The target was the lysozyme inhibitor LprI N-terminal domain-containing protein from Methylobacteriaceae.

Target sequence: MRYRRSLAALLLALPSAAPAAEGTCARDLLVAQSSQRVAIDRLEALGDNEADRCRGWRQHVDTMRRAATVYGRCLTGQERAERLAQVQGSEREFGELLRTRCRGK

Starting nanobody, numbered sequentially along its chain: QVQLQESGGGLVQPGGSLRLSCAASGSFFIIFEMGWYRQVPGKERELVATITIVRITDFADSARGRFTISRGNAKNTVYLQMNNLKPEDTAVYYCWSRSFGPDRSGTWGQGTQVTVSS

A model of the two together, with the target as the first chain:
């Protein structure tokens, strides 16, 4: 008696993580880019009042973090790397300003 | 890809004034910091002044009190007002800029000659 079951490839079809909804990414990218432009306008509009500057810089950091989340999820390749470098670099620069100039504020 | 175009250099007598201008173009990245360095032949390029997008400034000791720096309404233009110029201010002046990101080396203009001589 010879029995060889065919190697029915037991392809465990691992469920891939569902791809991000690309229609949602188109909207989210437009919002992130617009928010980034608005954030820069806010920075340039800040005067010399220390409390206003520190509040504005915190808001800027939060905006850059949100944009980084969108760019990381929705972009790929060189464009993703460039956009992330911009917003994460901005977050770091303003984070340092907050630590050195906005202590206790 | 930022491109920097300087203008305003020239020959001036001691005690005179010059205003340098630099316009940035060709980038959709935000320029965080702009400024000026200078170089005398045979020496290292040295800081003169910088200004951030939030108008935080830094000056070399040799420039403090005589030079002022500002960014224009377009935020991609930087100006250096140089007053009470001295012969030791003679150099090639380079516009410099950097955006955000890990590469802090920045981008340089071609330079403009400033000569302070009798």

Nothing was measured in the lab: the structures and the effect of each mutation came from a model's predictions of the interface.

Trial 1 introduced F29N+I30N+F32K+G101Y into the starting design, the initial reference, and predicted affinity decreased sharply. Three of these mutations made hydrophobic CDR1 residues polar. F29 had rested on the target's Q86, I30 on its I40, with a backbone hydrogen bond to Q86, and F32 on its E93 and F94. In CDR3, G101 had only grazed target A85. The model could not place the variant reliably. Losing so much nonpolar surface was a plausible cause, though no single mutation could be blamed.

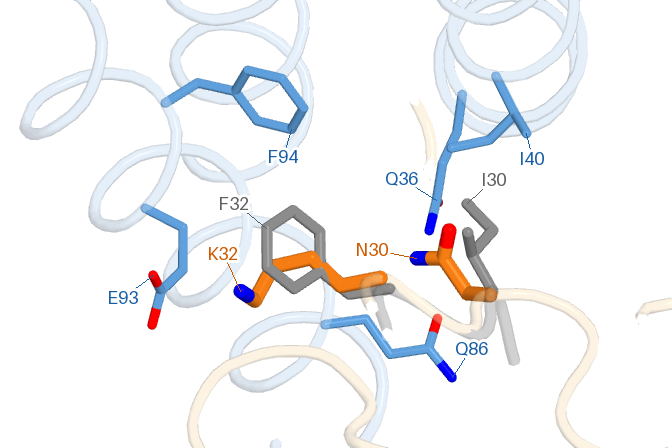
I30N and F32K near target Q36, I40, Q86, E93 and F94, with old side chains in gray, new ones in orange and target residues in blue. Throughout, dashed lines are the polar contacts of just the one model drawn; the discussion ignores those that don't recur across predictions.

With F29M+R55H+R98K+F100L in trial 2, predicted affinity was also much lower. The CDR3 ring of F100 had covered target Q86, G89, S90, E93 and F94, while R98 formed a salt bridge with E93 and R55, in CDR2, brushed E44. No dependable binding mode emerged. Lysine kept the charge at 98, but methionine and leucine may have been poor substitutes for two flat rings.

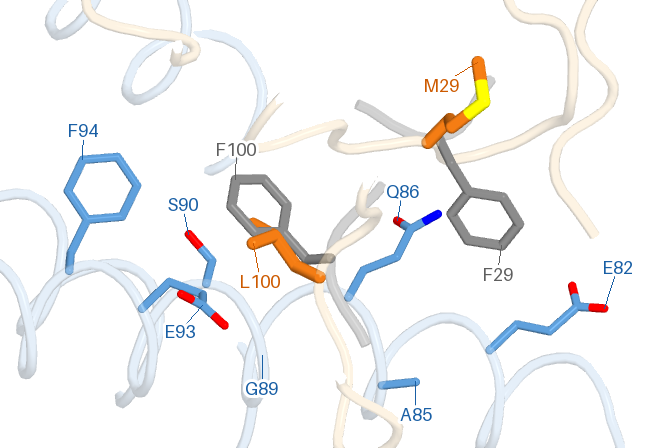
F100L and F29M beside target E82, A85, Q86, G89, S90, E93 and F94.

Trial 3 made the CDR1 mutation S27K, which increased predicted affinity. Neither serine nor lysine held a persistent contact with the target, so the contacts did not explain the gain. This variant became the reference.

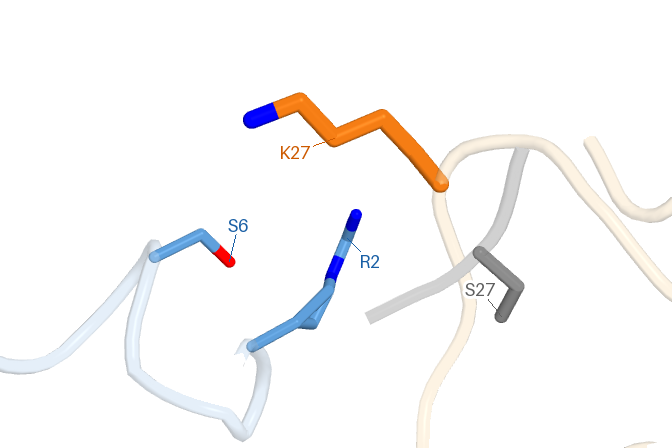
S27K with target R2 and S6, the earlier binder superimposed on the variant's pose.

In trial 4, R55F lowered predicted affinity greatly. The arginine had only skimmed the target's E44 and L46, yet with phenylalanine the binder's placement became uncertain. A positive charge near the acidic E44 may have mattered more than such light contact suggested.

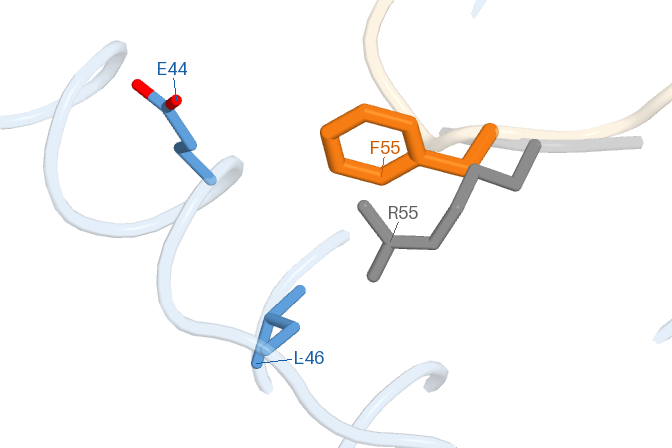
R55F next to target E44 and L46.

Trial 5 combined K27Y+F29Y+R55W+G101F, and predicted affinity fell steeply. Of the original residues, only F29 had made substantial contact, with target Q86. The variant had no trustworthy pose in which to inspect the new rings, but it again lacked R55 and also gave up the helpful K27. The reference was kept.

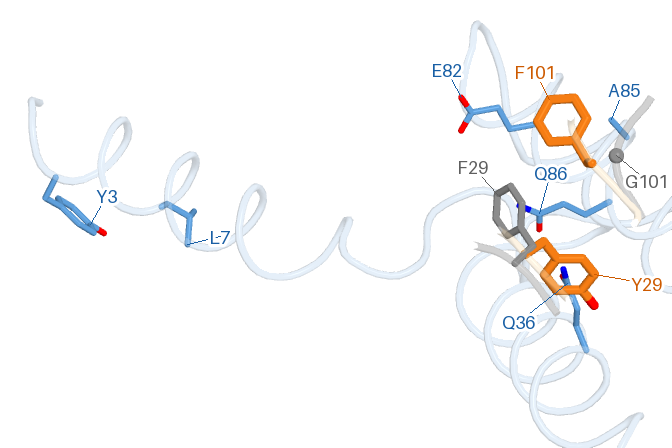
F29Y and G101F with target Y3, L7, Q36, E82, A85 and Q86.

Predicted affinity was higher with I53Y, the CDR2 mutation of trial 6. Isoleucine had scarcely reached the target's E44 and F94. Tyrosine lay against L43 and E44 and hydrogen bonded to E44, suiting a spot where a hydrophobic residue adjoined a carboxylate. The whole binder also shifted: F100 left target F94, while F29 gained contacts with Q36, I40 and M64. The benefit may therefore have come from both the tyrosine and the better seating of CDR1. I53Y was carried into the new reference.

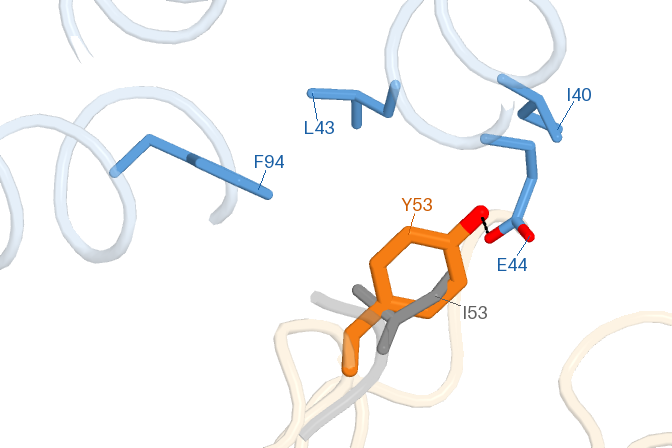
I53Y among target I40, L43, E44 and F94.

Trial 7, F29Q+V54E+R98Y+F100L, brought a large decrease in predicted affinity. V54 had sat against the target's W57, F94 and L97, with a backbone hydrogen bond to R53, and such nonpolar surroundings would be expected to disfavor glutamate. The variant also gave up the rings of F29 and F100 and the salt bridge from R98 to target E93. It could not be positioned with confidence, and the effects could not be separated.

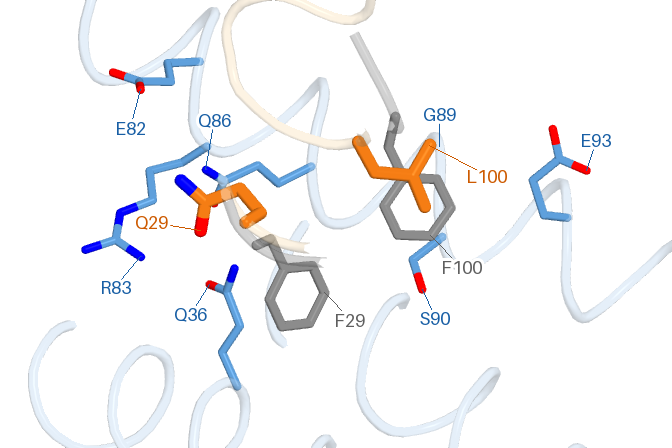
F29Q and F100L near target Q36, E82, R83, Q86, G89, S90 and E93, the variant superimposed on the earlier design's pose.

Trial 8 tested F100I alone, and predicted affinity was lower. Isoleucine retained the contacts with target G89, S90 and E93 but not Q86, and the binder's V54 lost touch with target L97. A glycine leaves a flat patch on a helix, which a ring probably covered better than a short, branched side chain.

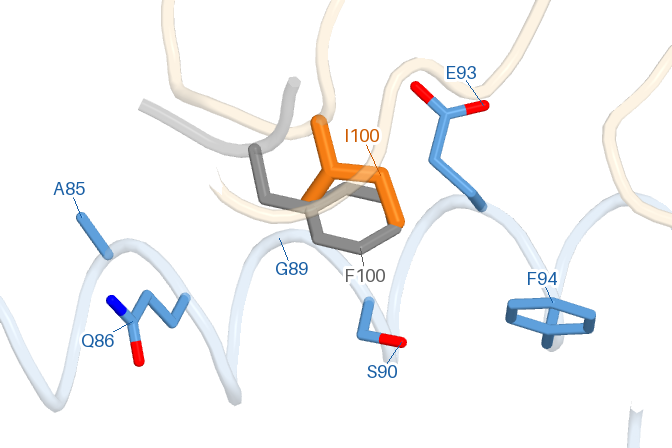
F100I against target A85, Q86, G89, S90, E93 and F94.

In trial 9, I30L decreased predicted affinity markedly. Both isomers packed against the target's I40, so the contacts offered no explanation for so large an effect. Isoleucine stayed in the reference.

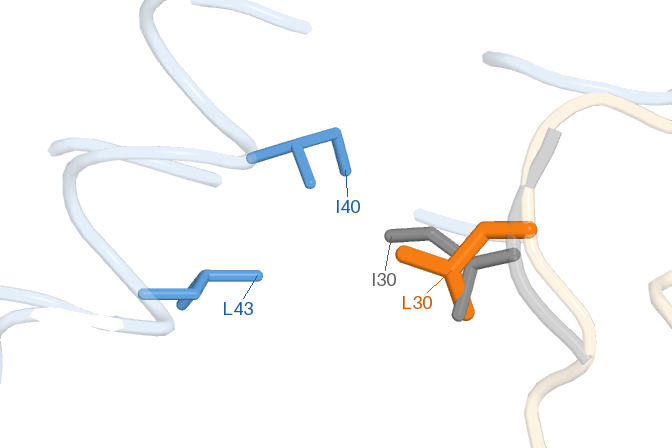
I30L beside target I40 and L43.

F29I, in trial 10, left predicted affinity far lower. Phenylalanine had spanned target Q36, I40, M64 and Q86, whereas the isoleucine variant found no reliable pose. Hydrophobicity alone seemed insufficient here, and the reach and flat face of the ring were probably needed.

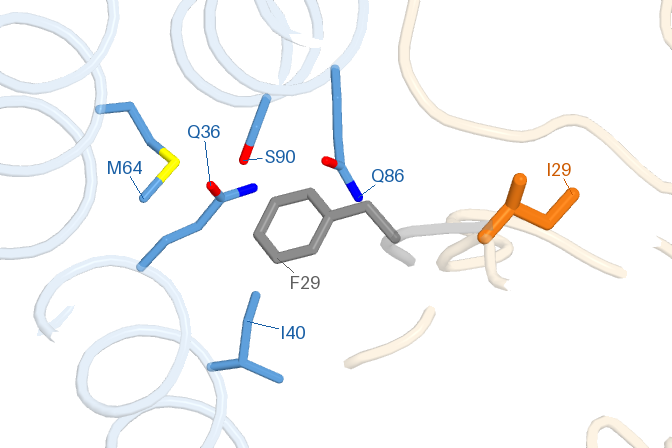
F29I with target Q36, I40, M64, Q86 and S90.

Trial 11 made Y53W, and predicted affinity decreased. Tryptophan leaned on the target's I40 and E44 instead of L43 and E44, and it did not reproduce tyrosine's hydrogen bond to E44. The binder's framework residue N73 lost its own hydrogen bond to that glutamate too. Extra aromatic surface apparently did not compensate for the two polar interactions, and Y53 was retained.

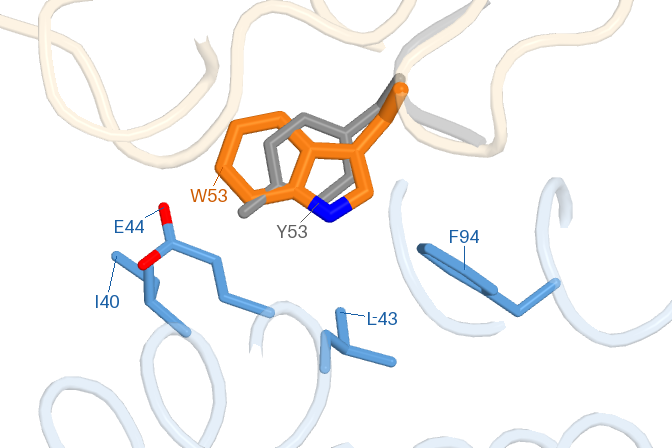
Y53W among target I40, L43, E44 and F94.

For F28I+I30L+R98D+P102W in trial 12, predicted affinity was higher. L30 now reached target F94 as well as I40. Position 28 made no lasting contact before or after, and W102 made none where proline had grazed target A85. D98 replaced the salt bridge to target E93 with a nearby like charge, normally a penalty. Elsewhere, Y53 stopped packing on E44 but kept its hydrogen bond, V54 lost its backbone bond to R53, and F100 lost S90.

Since I30L alone had been strongly unfavorable, its effect probably depended on the accompanying mutations, though none could be credited individually from this trial. All four entered the reference.

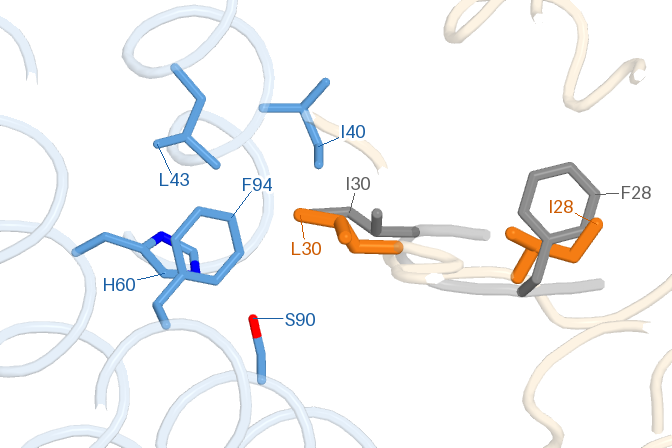
I30L and F28I with target I40, L43, H60, S90 and F94.

Trial 13 introduced F29A, with a large fall in predicted affinity. Alanine kept only the contact with target Q86, losing Q36, I40 and M64. This supported the idea that the phenylalanine ring anchored CDR1 by bridging target residues that a methyl group could not span.

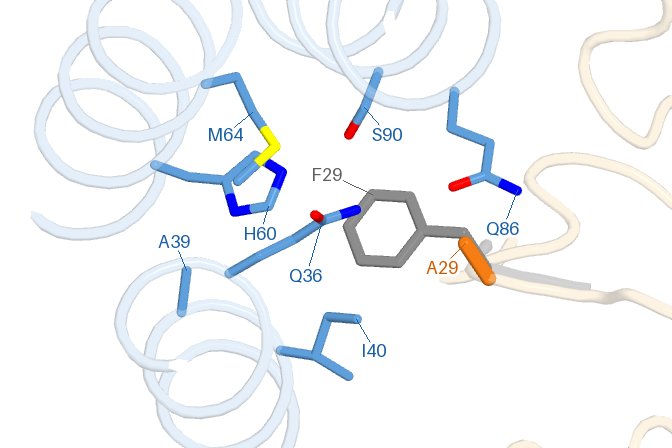
F29A with target Q36, A39, I40, H60, M64, Q86 and S90.

Trial 14 was the reversion D98R, and predicted affinity was much lower. The salt bridge with target E93 returned, as did the contact between F100 and target S90, while the hydrogen bond from N73 to target E44 disappeared. Aspartate was thus preferred in this background despite its charge. Arginine may have drawn the binder into a slightly different seating, but the contacts did not fully account for the drop. D98 was kept.

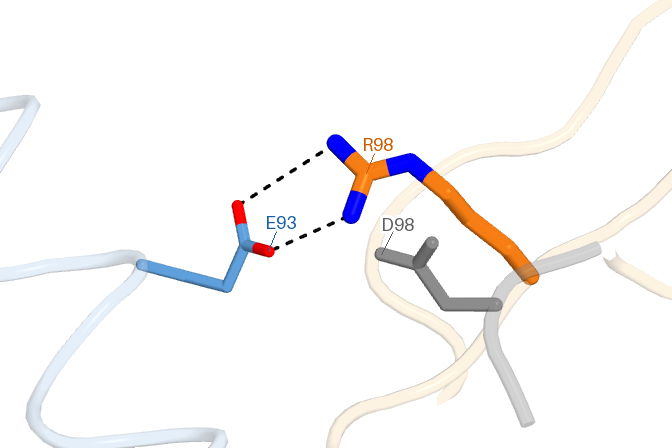
D98R next to target E93.

With I56E in trial 15, predicted affinity was essentially unchanged. This CDR2 isoleucine had packed against the target's R101, and glutamate formed a salt bridge with it instead. Arginine offers both an aliphatic stem and a charged tip, which could explain why either partner served. The reference kept I56.

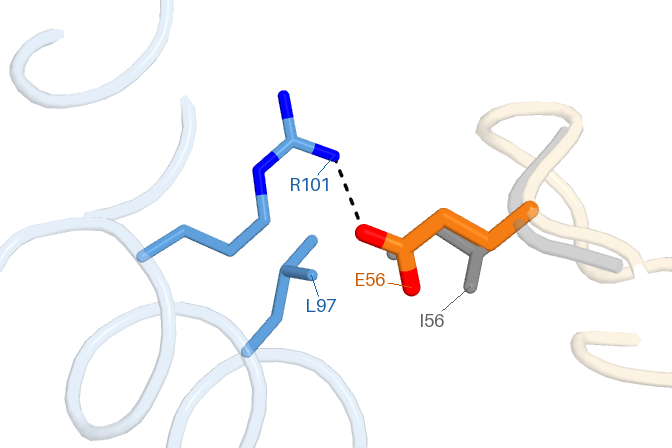
I56E near target L97 and R101.

Trial 16 restored four starting residues, K27S+L30I+Y53I+W102P, and predicted affinity decreased greatly. In the reference, K27 by now formed a salt bridge with target E82, L30 lay on I40 and F94, and Y53 touched L43 and hydrogen bonded to E44. W102 had no stable partner. The variant's pose was unresolved. The loss agreed with the earlier gains from K27 and Y53, and suggested that the remaining I28 and D98 were not enough on their own.

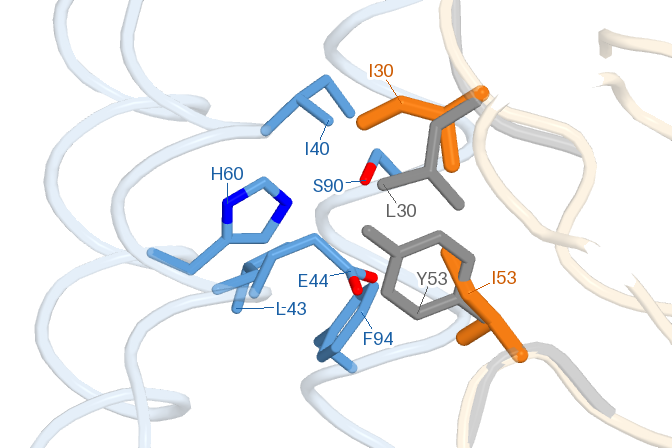
L30I and Y53I near target I40, L43, E44, H60, S90 and F94, the variant superimposed on the earlier design's pose.

In trial 17, F29M gave a much lower predicted affinity. Methionine reached the target's Q36 and Q86 but missed the hydrophobic I40 and M64. F100 regained target S90 and N73 lost its bond to target E44, the same pair of changes seen with D98R. A long, flexible side chain apparently could not fill the site as the ring did.

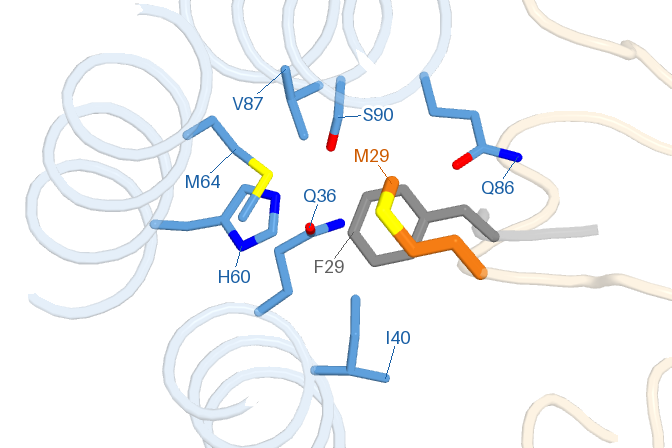
F29M with target Q36, I40, H60, M64, Q86, V87 and S90.

Trial 18 applied K27R+F32L+I56V+D98T, and predicted affinity dropped substantially. The mutations altered K27's salt bridge partner geometry with target E82, removed the F32 ring from E93 and F94, shortened the side chain against R101 and took away the charge near E93. No convincing complex was predicted. Losing the ring was one plausible cause, but it was never tested alone.

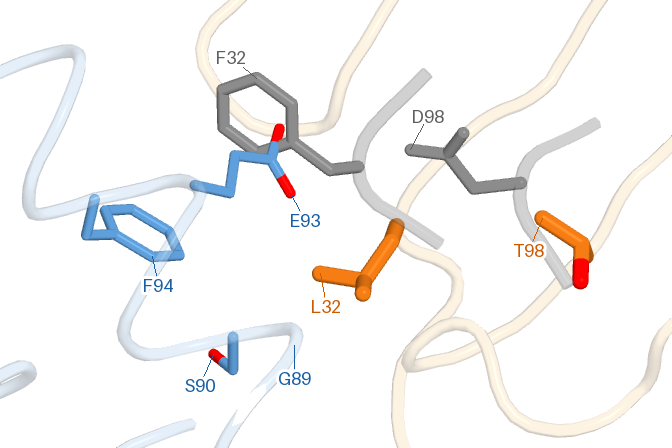
F32L and D98T beside target G89, S90, E93 and F94.

The best design overall was the reference from trial 12, carrying S27K+F28I+I30L+I53Y+R98D+P102W. Its predicted affinity was far higher than that of the start, and its interface was modelled with confidence.

Final sequence: QVQLQESGGGLVQPGGSLRLSCAASGKIFLIFEMGWYRQVPGKERELVATITYVRITDFADSARGRFTISRGNAKNTVYLQMNNLKPEDTAVYYCWSDSFGWDRSGTWGQGTQVTVSS

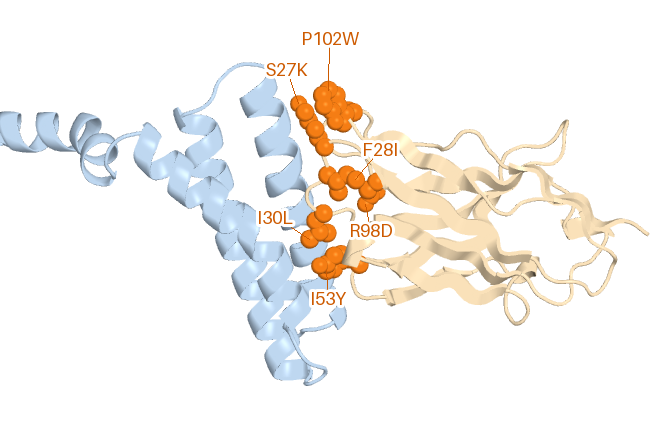
The whole final complex, with the target in pale blue, the binder in pale orange and side chains that differ from the start as orange spheres.

On this helical target, the predictions favored a hydrophobic core contributed by CDR1 and CDR2, edged with polar contacts. The clearest requirement was phenylalanine at binder position 29, spanning target Q36, I40, M64 and Q86, where alanine, isoleucine and methionine each cost heavily. L30 and F32 met at target F94, and V54 covered W57 and L97, although 32 and 54 were only varied in combinations. Position 53 favored tyrosine, which packed on target L43 and joined N73 in hydrogen bonding to E44. Lysine was favored at 27, eventually pairing with target E82, and position 56 accepted either a hydrophobic or an acidic partner for R101. Phenylalanine was preferred to isoleucine at 100, though in the final model it packed only on target A85.

The predictions argued against shrinking the interface rings, enlarging Y53 to tryptophan or making R55 aromatic. They also argued against judging a residue apart from its background: leucine at 30 was favorable only as part of a group of mutations, and in that setting aspartate at 98 was preferred to an arginine that formed a salt bridge with target E93.